# Antibody mutations against an ArnR1-like winged helix-turn-helix protein

The target is an ArnR1-like winged helix-turn-helix domain-containing protein from a marine sediment metagenome.

Target sequence, whose residues carry no prefix: MLTETERAVLEEIGTKSPQTLAQLKRNLDPNPMVGTETILGGLKRLRSVLEELVAKGLLSSQQDSGAPTKYSITAKGMRELNS

Starting antibody Fv, numbered sequentially along its heavy (H:) and light (L:) chains: VH: EVQLQQSGPELVKPGASVKMSCKASGYIPANLALHWNKQSHGKSLEWIGYILLSSGNTGYNHKFKGKATLTVDKSSSTAYMDVRTLTSEDSAVYYCGRLTTGPPDYWGQGTTLTVSS VL: DVLMTQTPLSLPVSLGDQASISCRSSQTVLDSDGDNNLEWYLQKPGQSPKLLIYKASNRASGVPDRFSGSGSGTDFTLKISRVEAEDLGVYYCFQSFRDPQTFGGGTKLEIK

Modelled complex:
């Protein structure tokens, strides 16, 4: 079961993929569903949410050498949003 | 319950393109997502990718990037797959199916593509 | 990509036999929620694949209880306790955890 923050992040990446951490933070602010001022107090907290979504198989991550990590929604992630 | 109806068989020449369809009918969820699979004769299935009907967002198997293009017509609840630069290796049955939380998927009946000179 | 390896490729049986099909993934399909994202399909000649088992061990609606799935992580098994004529066809395992989602090569269940 996804937290409100996890679902909001997944929904944002489902709308626009791929995204970097910086792009995602910019695109989520201000998002009243996520409560970004409280929950996403910094890039470290958002990175932790993204890593959990990857561990659940809902996102994939890809990092080219010297580039920021890019996050994309997976087919499993799309199934989660379609439920 | 959603139903998926695919377009009929296609016989095309090498080098051409083909556009096949998958029409959703019945109860259509607002965020319906479909996936596509290829099955060459006598072989296993290869997952091509998915498309979300509401936004047209796609994800592709890297093996099919540049070969297959997924699009939607939201007004008719129809997804399309365009397969370009056809060769005999593209001859297959192509299936569309519904992505849902937990399978079961609903599958279309398949579209047979034959690429012949 | 996650490679799915099925054994055997062909499984000749007599009606009423038990059948056992193995599927091995090159990477774990167990997610952090504890679900194994592994499906089994049966495809009969001229038909679309039909889902039998999802999340490794759950039977899809209408699937007889002679079908059972087991395993976790990278090693999975489909068992058919008493093969009937309607069970003949090609069985595929499928991982739904990582993109690209991938099928095994298939196991043909056929009468000896």
């Amino acid at each position: 079961m996804l937290t409100e923050t996890e679902r909001a992040v997944l929904e944002e990446i489902g709308t626009k993929s791929p995204q970097t951490l910086a792009q995602l933070k910019r695109n989520l602010d201000p998002n009243p569903m996520v409560g970004t001022e409280t929950i996403l107090g910094g890039l470290k907290r958002l990175r932790s949410v993204l890593e959990e979504l990857v561990a659940k198989g809902l996102l994939s991550s890809q990092q080219d050498s010297g580039a920021p990590t890019k996050y994309s929604i997976t087919a499993k992630g799309m199934r989660e949003l379609n439920s | 319950e959603v139903q998926l109806q695919q377009s009929g068989p296609e016989l095309v020449k090498p080098g051409a393109s083909v556009k096949m369809s998958c029409k959703a009918s019945g109860y259509i969820p607002a965020n319906l997502a479909l996936h596509w699979n290829k099955q060459s004769h006598g072989k296993s299935l290869e997952w091509i990718g998915y498309i979300l009907l509401s936004s047209g967002n796609t994800g592709y198997n890297h093996k099919f990037k540049g070969k297959a293009t997924l699009t939607v017509d939201k007004s008719s609840s129809t997804a399309y797959m365009d397969v370009r630069t056809l060769t005999s290796e593209d001859s297959a049955v192509y299936y569309c199916g519904r992505l849902t939380t937990g399978p079961p998927d609903y599958w279309g009946q398949g579209t047979t593509l034959t690429v012949s000179s | 990509d996650v490679l799915m390896t099925q054994t055997p490729l062909s499984l000749p049986v007599s009606l009423g036999d038990q059948a056992s099909i193995s599927c091995r993934s090159s990477q774990t399909v167990l997610d952090s929620d504890g679900d194994n994202n592994l499906e089994w399909y049966l495809q009969k000649p001229g038909q679309s694949p039909k889902l039998l088992i999802y999340k490794a061990s759950n039977r899809a609606s209408g699937v007889p209880d002679r079908f059972s799935g087991s395993g976790s992580g990278t090693d999975f098994t489909l068992k058919i306790s008493r093969v009937e004529a309607e069970d003949l066809g090609v069985y595929y395992c499928f991982q739904s955890f990582r993109d690209p989602q991938t099928f095994g090569g298939g196991t043909k269940l056929e009468i000896k």

All structures and effects on binding here are computed predictions, not measurements.

## The light-chain loops and the target's last helix

H:L52 rests against target M78, and the backbone of H:L52's light-chain counterpart in this mutant, L:S96, hydrogen-bonds to R79. Can you tell whether H:L52H + L:S96R affects binding?

Prediction: It seems to, and binding weakens sharply. The mutant cannot be placed reliably on the target. A bulky, positive arginine beside R79 is a plausible cause, though the histidine may contribute.

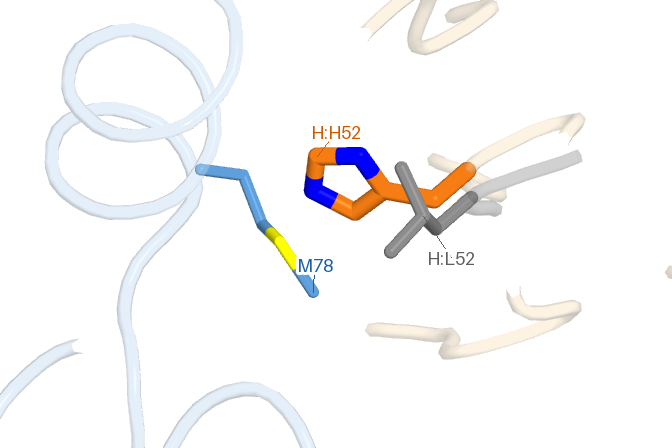
H:L52H beside target M78, with the mutant laid onto the earlier pose; in close-ups the old side chain is gray, the new one orange and target residues blue. Here and below, any dashes link polar atoms that lie close in one sampled model; only those that persist from model to model count as bonds in the text.

L:D31 touches K56 and forms a salt bridge with K76, while L:F97 lies against G57. Say we engineer in L:D31E + L:F97L: gain, loss, or no real change?

Prediction: A large loss. No dependable binding arrangement emerges. Glutamate keeps the charge, so the trouble may be its extra length, or the loss of a flat ring over the target's glycine.

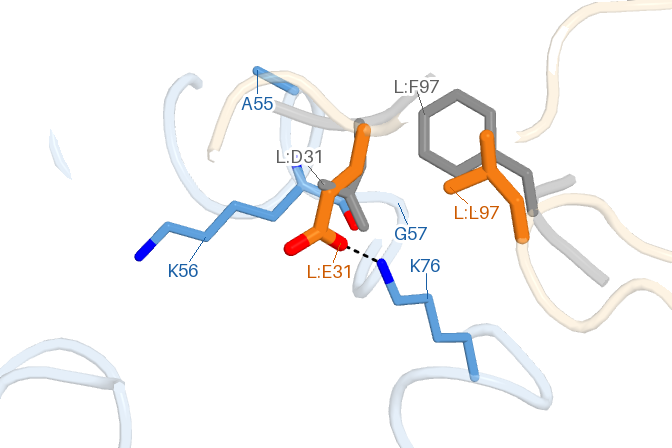
L:D31E + L:F97L with target A55, K56, G57 and K76.

H:L32 only grazes N82, L:D31 meets K56 and K76, and L:F97 covers G57. Would H:L32W + L:D31G + L:F97L make the binder better?

Prediction: Probably not; it looks worse. The tryptophan still only grazes N82, the glycine makes no lasting contact, and the leucine moves to K76. L:D33 switches its salt bridge from K56 to K76, and L:S32 loses hydrogen bonds, although H:R98 gains one to N82. Removing an acid from between the lysines probably unsettles CDR-L1.

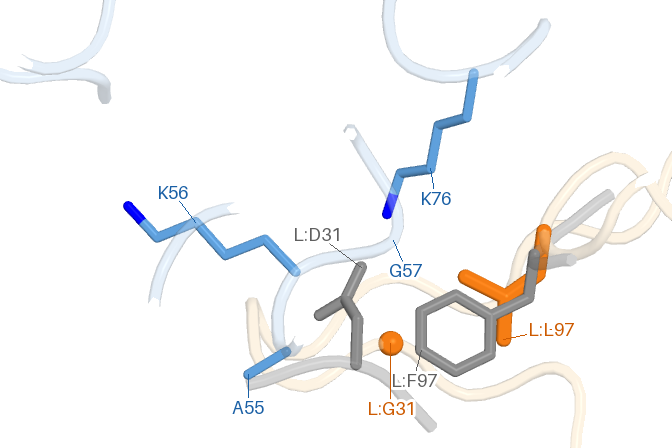
L:D31G + L:F97L with target A55, K56, G57 and K76.

L:D99 sits on T74 and hydrogen-bonds to the A75 backbone, with L:F97 on G57 and H:L32 at the fringe of N82. Does the H:L32S + L:F97L + L:D99V mutant hold the target more tightly?

Prediction: Seemingly not; its grip loosens. The serine and leucine keep the old contacts, but the binder shifts. The valine lies against S60, S72 and T74, its backbone bonding to S60, while H:W47 and H:Y50 leave A75. Valine cannot make aspartate's side-chain hydrogen bond, which may let the binder slide.

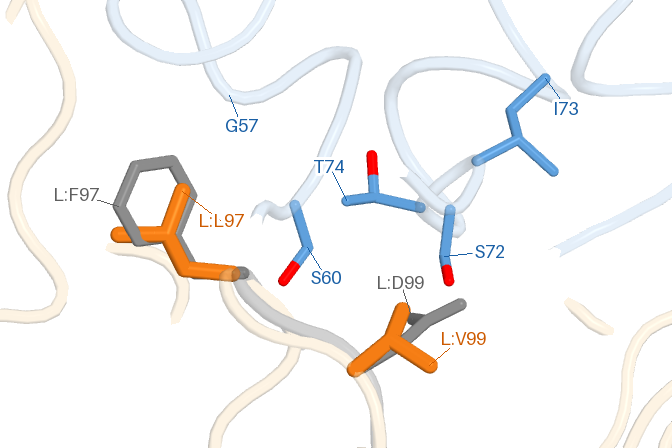
L:F97L + L:D99V with target G57, S60, S72, I73 and T74, the old binder laid onto the new pose.

H:N31 hydrogen-bonds to the L81 backbone and touches N82. L:S32 bonds to E52 and to the backbone at A55 and K56. With H:N31H + L:S32N, would you call the binder stronger or weaker?

Prediction: Weaker. The histidine hardly reaches L81 or N82, and the new asparagine leans on A55 without the serine's hydrogen bonds. A small hydroxyl may fit this helix end better, but neither mutation is tested alone.

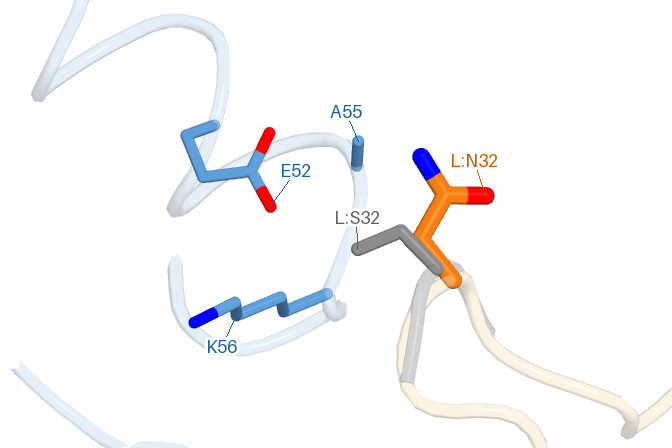
L:S32N with target E52, A55 and K56.

L:D99 contacts T74 and the backbone of A75. What does L:D99G alone do to binding?

Prediction: It weakens binding greatly, leaving no trustworthy placement. A75 lies at the start of a helix, where exposed backbone NH groups typically welcome a carboxylate. Glycine offers neither that group nor any packing against T74. Together with the shift in the valine mutant, this suggests that the aspartate anchors the binder.

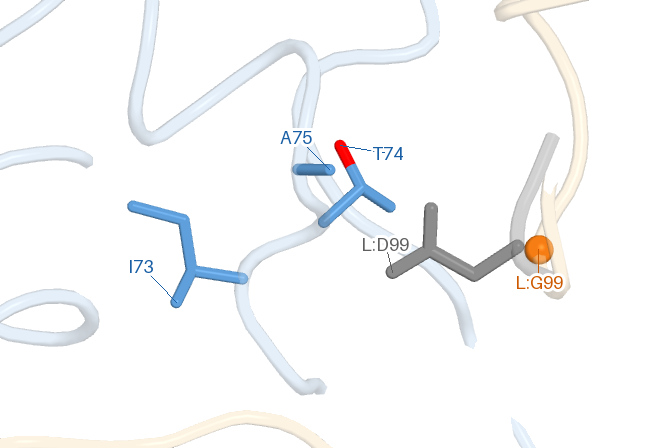
L:D99G with target I73, T74 and A75, the mutant laid onto the earlier pose.

L:N37 touches and hydrogen-bonds to K76, while H:L32 just brushes N82. Can you tell whether H:L32A + L:N37R affects binding?

Prediction: It seems to, with binding much weaker. The complex is too uncertain to read contacts from. The arginine is the likelier culprit, since it brings a long, positive side chain up to a lysine.

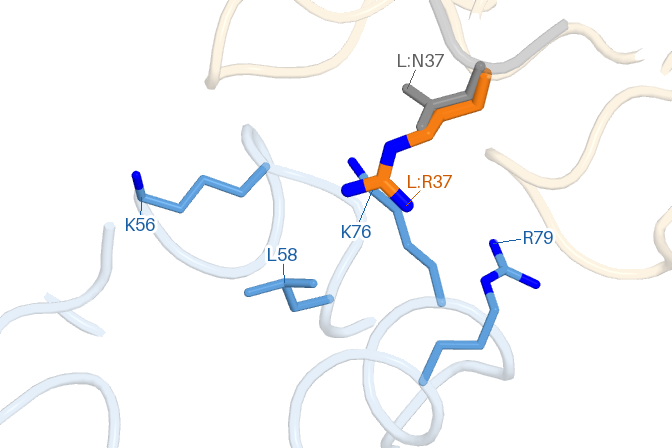
L:N37R with target K56, L58, K76 and R79, the mutant laid onto the earlier pose.

## The heavy-chain loops along T15, M78 and N82

The starting Fv is still the best design so far. Its H:A30 has no stable target contact, and H:L52 rests on M78. Say we introduce H:A30K + H:L52Q: gain, loss, or no real change?

Prediction: Gain, and both mutations are carried forward. The lysine just reaches E11, and the glutamine stays on M78. H:N31, H:A33 and H:S55 settle against L81, M78 and T15 respectively, although L:S32 and L:N37 lose hydrogen bonds. Charge attraction and closer seating of the heavy chain could both help.

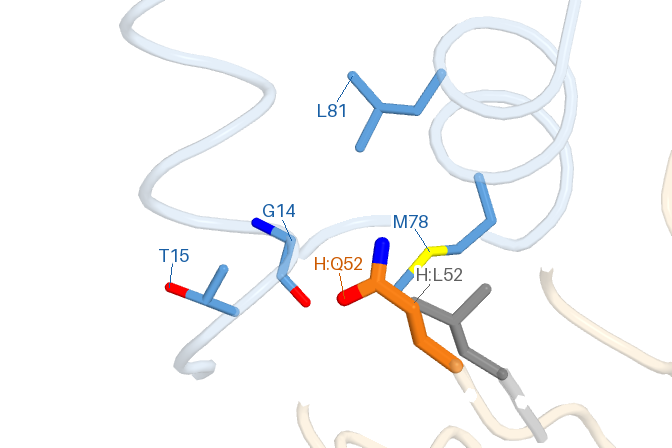
H:L52Q with target G14, T15, M78 and L81.

In the best design so far, H:R98 lies against N82 and hydrogen-bonds to its backbone. Would H:R98S make the binder better?

Prediction: Probably, yes, and the mutation is kept. Serine scarcely touches N82, so its own contacts do not explain the gain. Elsewhere, H:N31 bonds to E11, the H:A33 backbone bonds to N82 and H:H35 meets A75, while H:N57 and H:L99 come off M78. The benefit may come from CDR-H1 settling in.

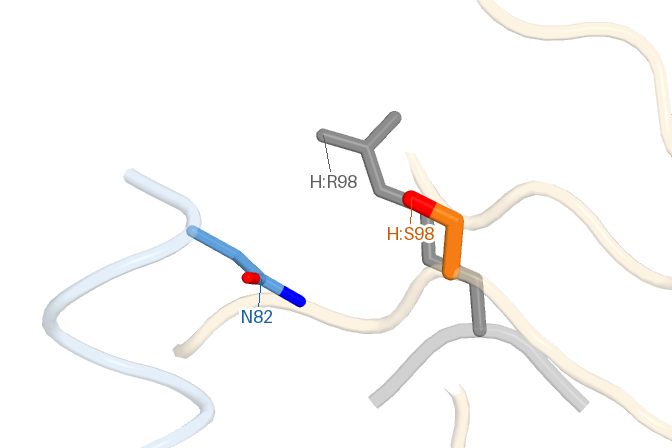
H:R98S beside target N82.

H:N57 bonds to the G14 backbone and touches T15, H:S98 skims N82, and H:P104 has no regular target contact. Does the H:N57Q + H:S98R + H:P104R mutant hold on more tightly?

Prediction: Seemingly yes, and it becomes the best design so far. The glutamine lies against G14, S17 and M78 and bonds to the S17 backbone. The restored H:R98 regains its hold on N82, while H:R104 makes no lasting contact. The H:T101 backbone gains a bond to S83, and L:D33 a salt bridge with K56. Glutamine's longer reach may help bridge loop and helix, but the credit cannot be divided among the mutations.

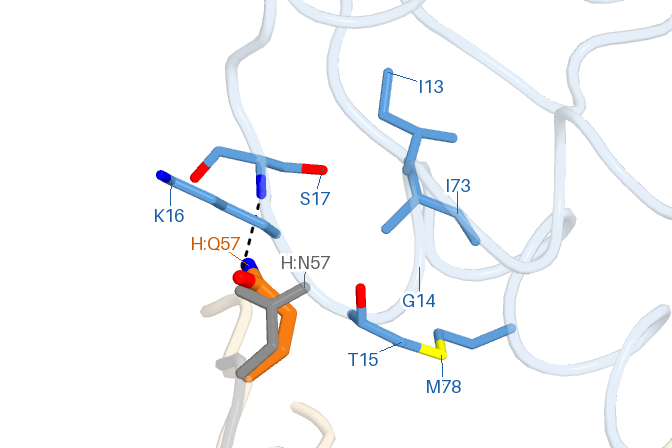
H:N57Q with target I13 through S17, I73 and M78.

## CDR-H2 and the CDR3 loops

H:A33 sits against M78, its backbone bonded to N82, and H:S55 touches T15. H:T101 lies along R79 and E80 and hydrogen-bonds to E80 and S83. If H:A33F + H:S55G + H:T101F is made, is the binder stronger or weaker?

Prediction: Far weaker, with no convincing fit to the target. A phenyl ring may be too large for the space alanine occupies, and phenylalanine at H:101 lacks threonine's bonding hydroxyl. Glycine could also loosen CDR-H2.

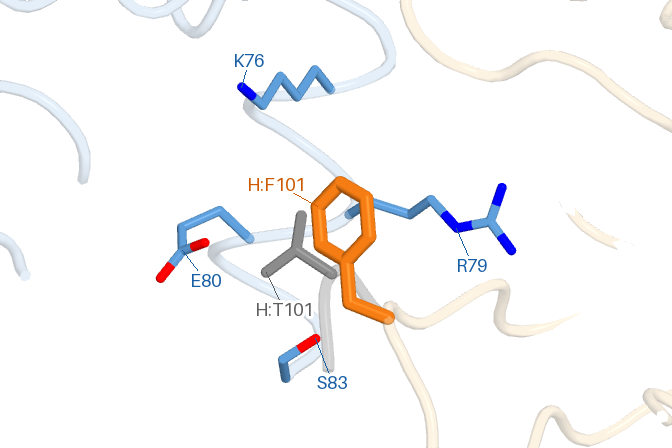
H:T101F with target K76, R79, E80 and S83.

H:S55 meets T15, H:T100 rests on N82 and S83, and H:T101 bonds to E80 and S83. What does H:S55F + H:T100V + H:T101F do to binding?

Prediction: It weakens binding severely. All three positions keep their packing partners, H:F101 also reaches K76, and the H:V100 backbone and L:Y41 bond to R79. However, the side-chain bonds from H:101 to E80 and S83 vanish, and H:H35 leaves R79. Added hydrophobic surface seems a poor substitute for a hydroxyl at this polar end of the target.

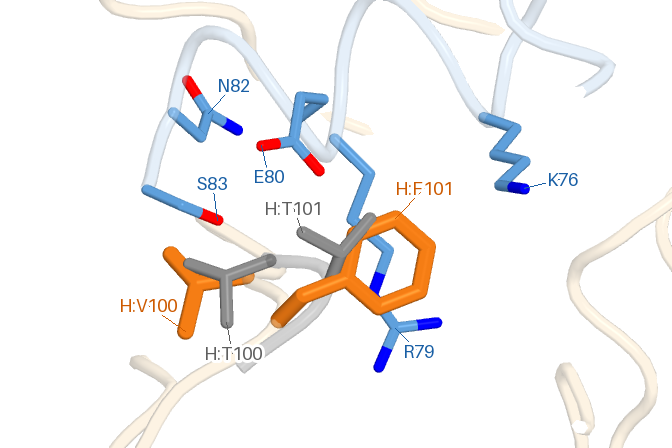
H:T100V + H:T101F with target K76, R79, E80, N82 and S83.

H:S55 touches T15, and H:R98 bonds to the N82 backbone. Can you tell whether H:S55P + H:R98Q affects binding?

Prediction: It seems to, and binding weakens. Both new residues keep the old contacts, so these do not explain the result. H:Q57 slips off M78, and L:S32 loses its bond to K56. Proline may distort CDR-H2 enough to displace H:Q57.

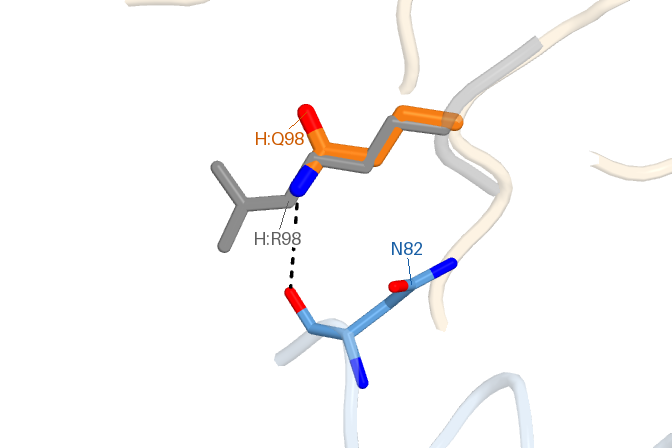
H:R98Q beside target N82.

With H:S55 against T15 and L:F97 against G57, say we engineer in H:S55V + L:F97P. Gain, loss, or no real change?

Prediction: A heavy loss. Valine stays on T15, but proline only skims G57 and K76. L:D99 comes off T74, H:Q57 loses its packing on S17, and L:D33 ends up near the like-charged E52. Proline probably reshapes CDR-L3 as well as removing the ring, though the valine may share the blame.

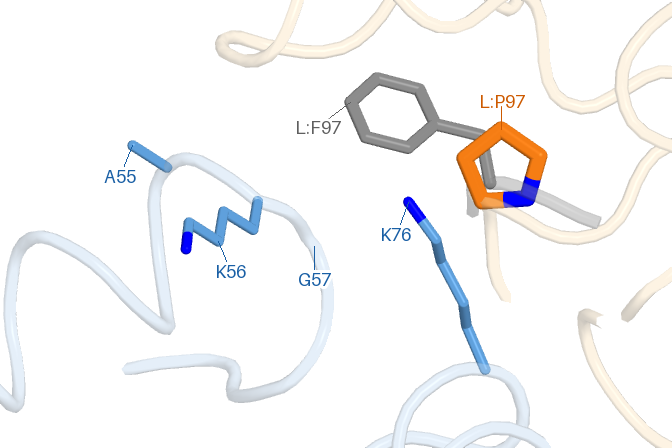
L:F97P with target A55, K56, G57 and K76.

## Around target E11, A75 and R79

In the best design so far, H:N31 bonds to E11 and touches L81, while L:Q101 lies against A75 and R79 and bonds to the latter. Would H:N31H + L:Q101L make the binder better?

Prediction: Probably not; it looks unchanged and is not kept. Histidine preserves the E11 bond, and leucine stays on A75. L:S96 gains a bond to R79, perhaps replacing the glutamine's. Tolerance of histidine here points toward L:S32N as the problem in the earlier pairing, although the background differs.

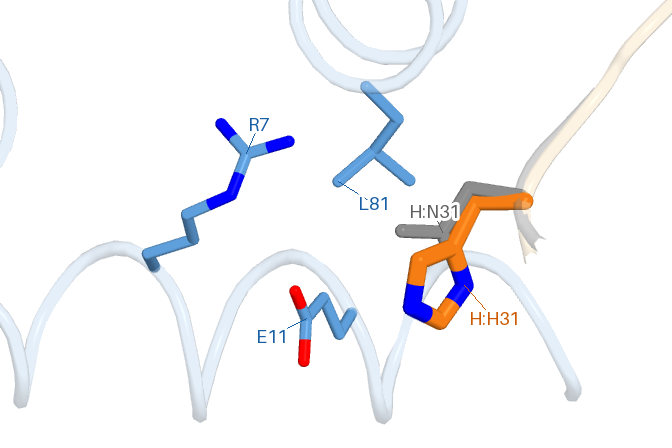
H:N31H with target R7, E11 and L81.

H:N31 hydrogen-bonds to E11, and L:F94 presses against R79. Does the H:N31D + L:F94M mutant grip the target more tightly?

Prediction: Seemingly not; its grip stays similar, and it is set aside. The aspartate puts negative charge near E11, and the methionine hardly meets R79, while L:S32 regains a backbone bond to A55. Either that bond compensates, or the original contacts contribute little.

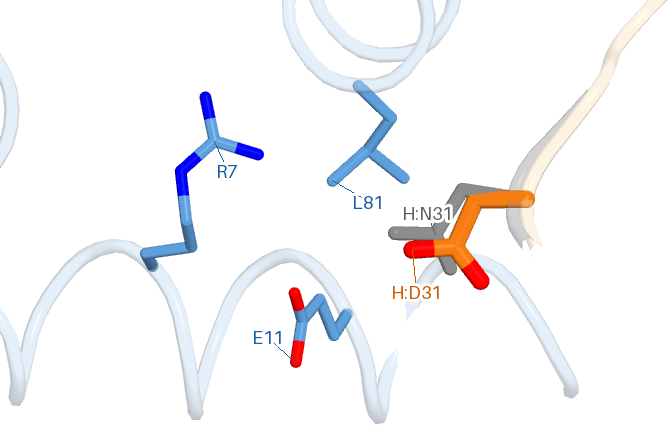
H:N31D with target R7, E11 and L81.

H:R98 holds the N82 backbone, and L:Q101 touches A75 and bonds to R79. With H:R98S + L:Q101W, would you call the binder stronger or weaker?

Prediction: Much weaker. Tryptophan spreads over A75, K76 and R79 without the hydrogen bond, and serine only brushes N82. Some contacts form elsewhere, but H:H35 and H:L99 leave R79, and H:A33 loses its bond to N82. Since H:R98S alone helps in an earlier background, crowding by the tryptophan is the likelier cause.

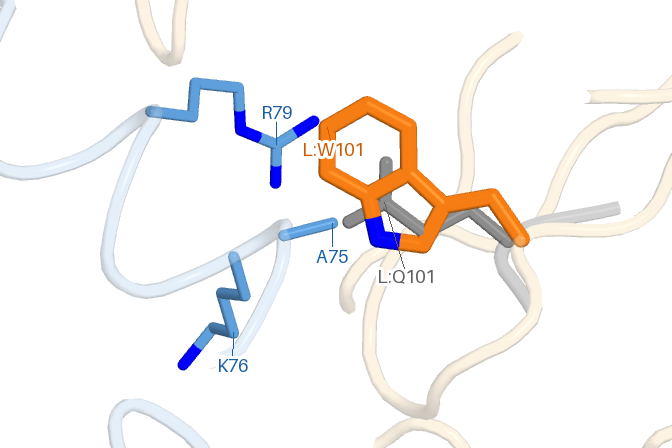
L:Q101W with target A75, K76 and R79.

H:K30 forms a salt bridge with E11, H:Y50 covers A75 and M78, and H:L99 lies on R79 with its backbone bonded to N82. What does H:K30R + H:Y50F + H:L99Y do to binding?

Prediction: Nothing notable; binding holds steady, and the mutant is not adopted. Each replacement keeps those contacts, and the phenylalanine adds I73 and T74, while H:H35 leaves R79 and L:S32 loses its K56 bond. Preserving charge and packing character appears to be enough here.

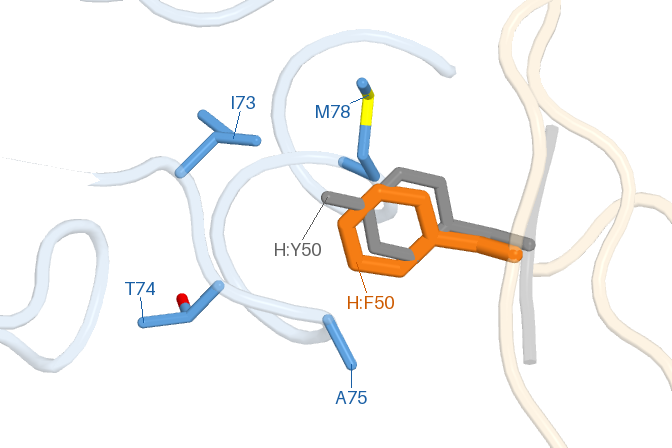
H:Y50F with target I73, T74, A75 and M78.

## The whole interface

The best design overall carries H:A30K + H:L52Q + H:N57Q + H:P104R, with H:R98 restored and the light chain unchanged. It is predicted to bind far better than the start, and its interface is modelled with confidence.

Final sequence: VH: EVQLQQSGPELVKPGASVKMSCKASGYIPKNLALHWNKQSHGKSLEWIGYIQLSSGQTGYNHKFKGKATLTVDKSSSTAYMDVRTLTSEDSAVYYCGRLTTGPRDYWGQGTTLTVSS VL: DVLMTQTPLSLPVSLGDQASISCRSSQTVLDSDGDNNLEWYLQKPGQSPKLLIYKASNRASGVPDRFSGSGSGTDFTLKISRVEAEDLGVYYCFQSFRDPQTFGGGTKLEIK

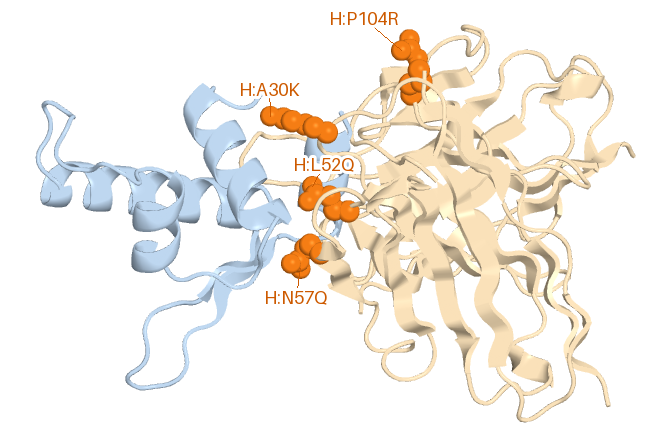
The final complex, with the target pale blue, the binder pale orange and side chains that differ from the start as orange spheres.

The predictions favor a binder that surrounds the target helix from A75 to N82. The clearest requirement is aspartate at L:99, bonded to the start of that helix. H:A33, H:H35, H:W47 and H:Y50 supply packing around A75 and M78.

Most other preferences are inferred from combined mutations. On the light chain, the predictions favor acids at L:31 and L:33 facing K76 and K56, a small hydroxyl at L:32, a neutral amide at L:37 and a ring at L:97. On the heavy chain, they favor positive charge at H:30 for E11, glutamines at H:52 and H:57 near M78, serine at H:55, and threonine at H:101 for E80 and S83. H:31 appears fairly tolerant, and the preference at H:98 remains unsettled.

They argue against arginine at L:37 or L:96 beside the target's basic residues, large aromatics at H:33, H:101 or L:101, and proline at H:55 or L:97.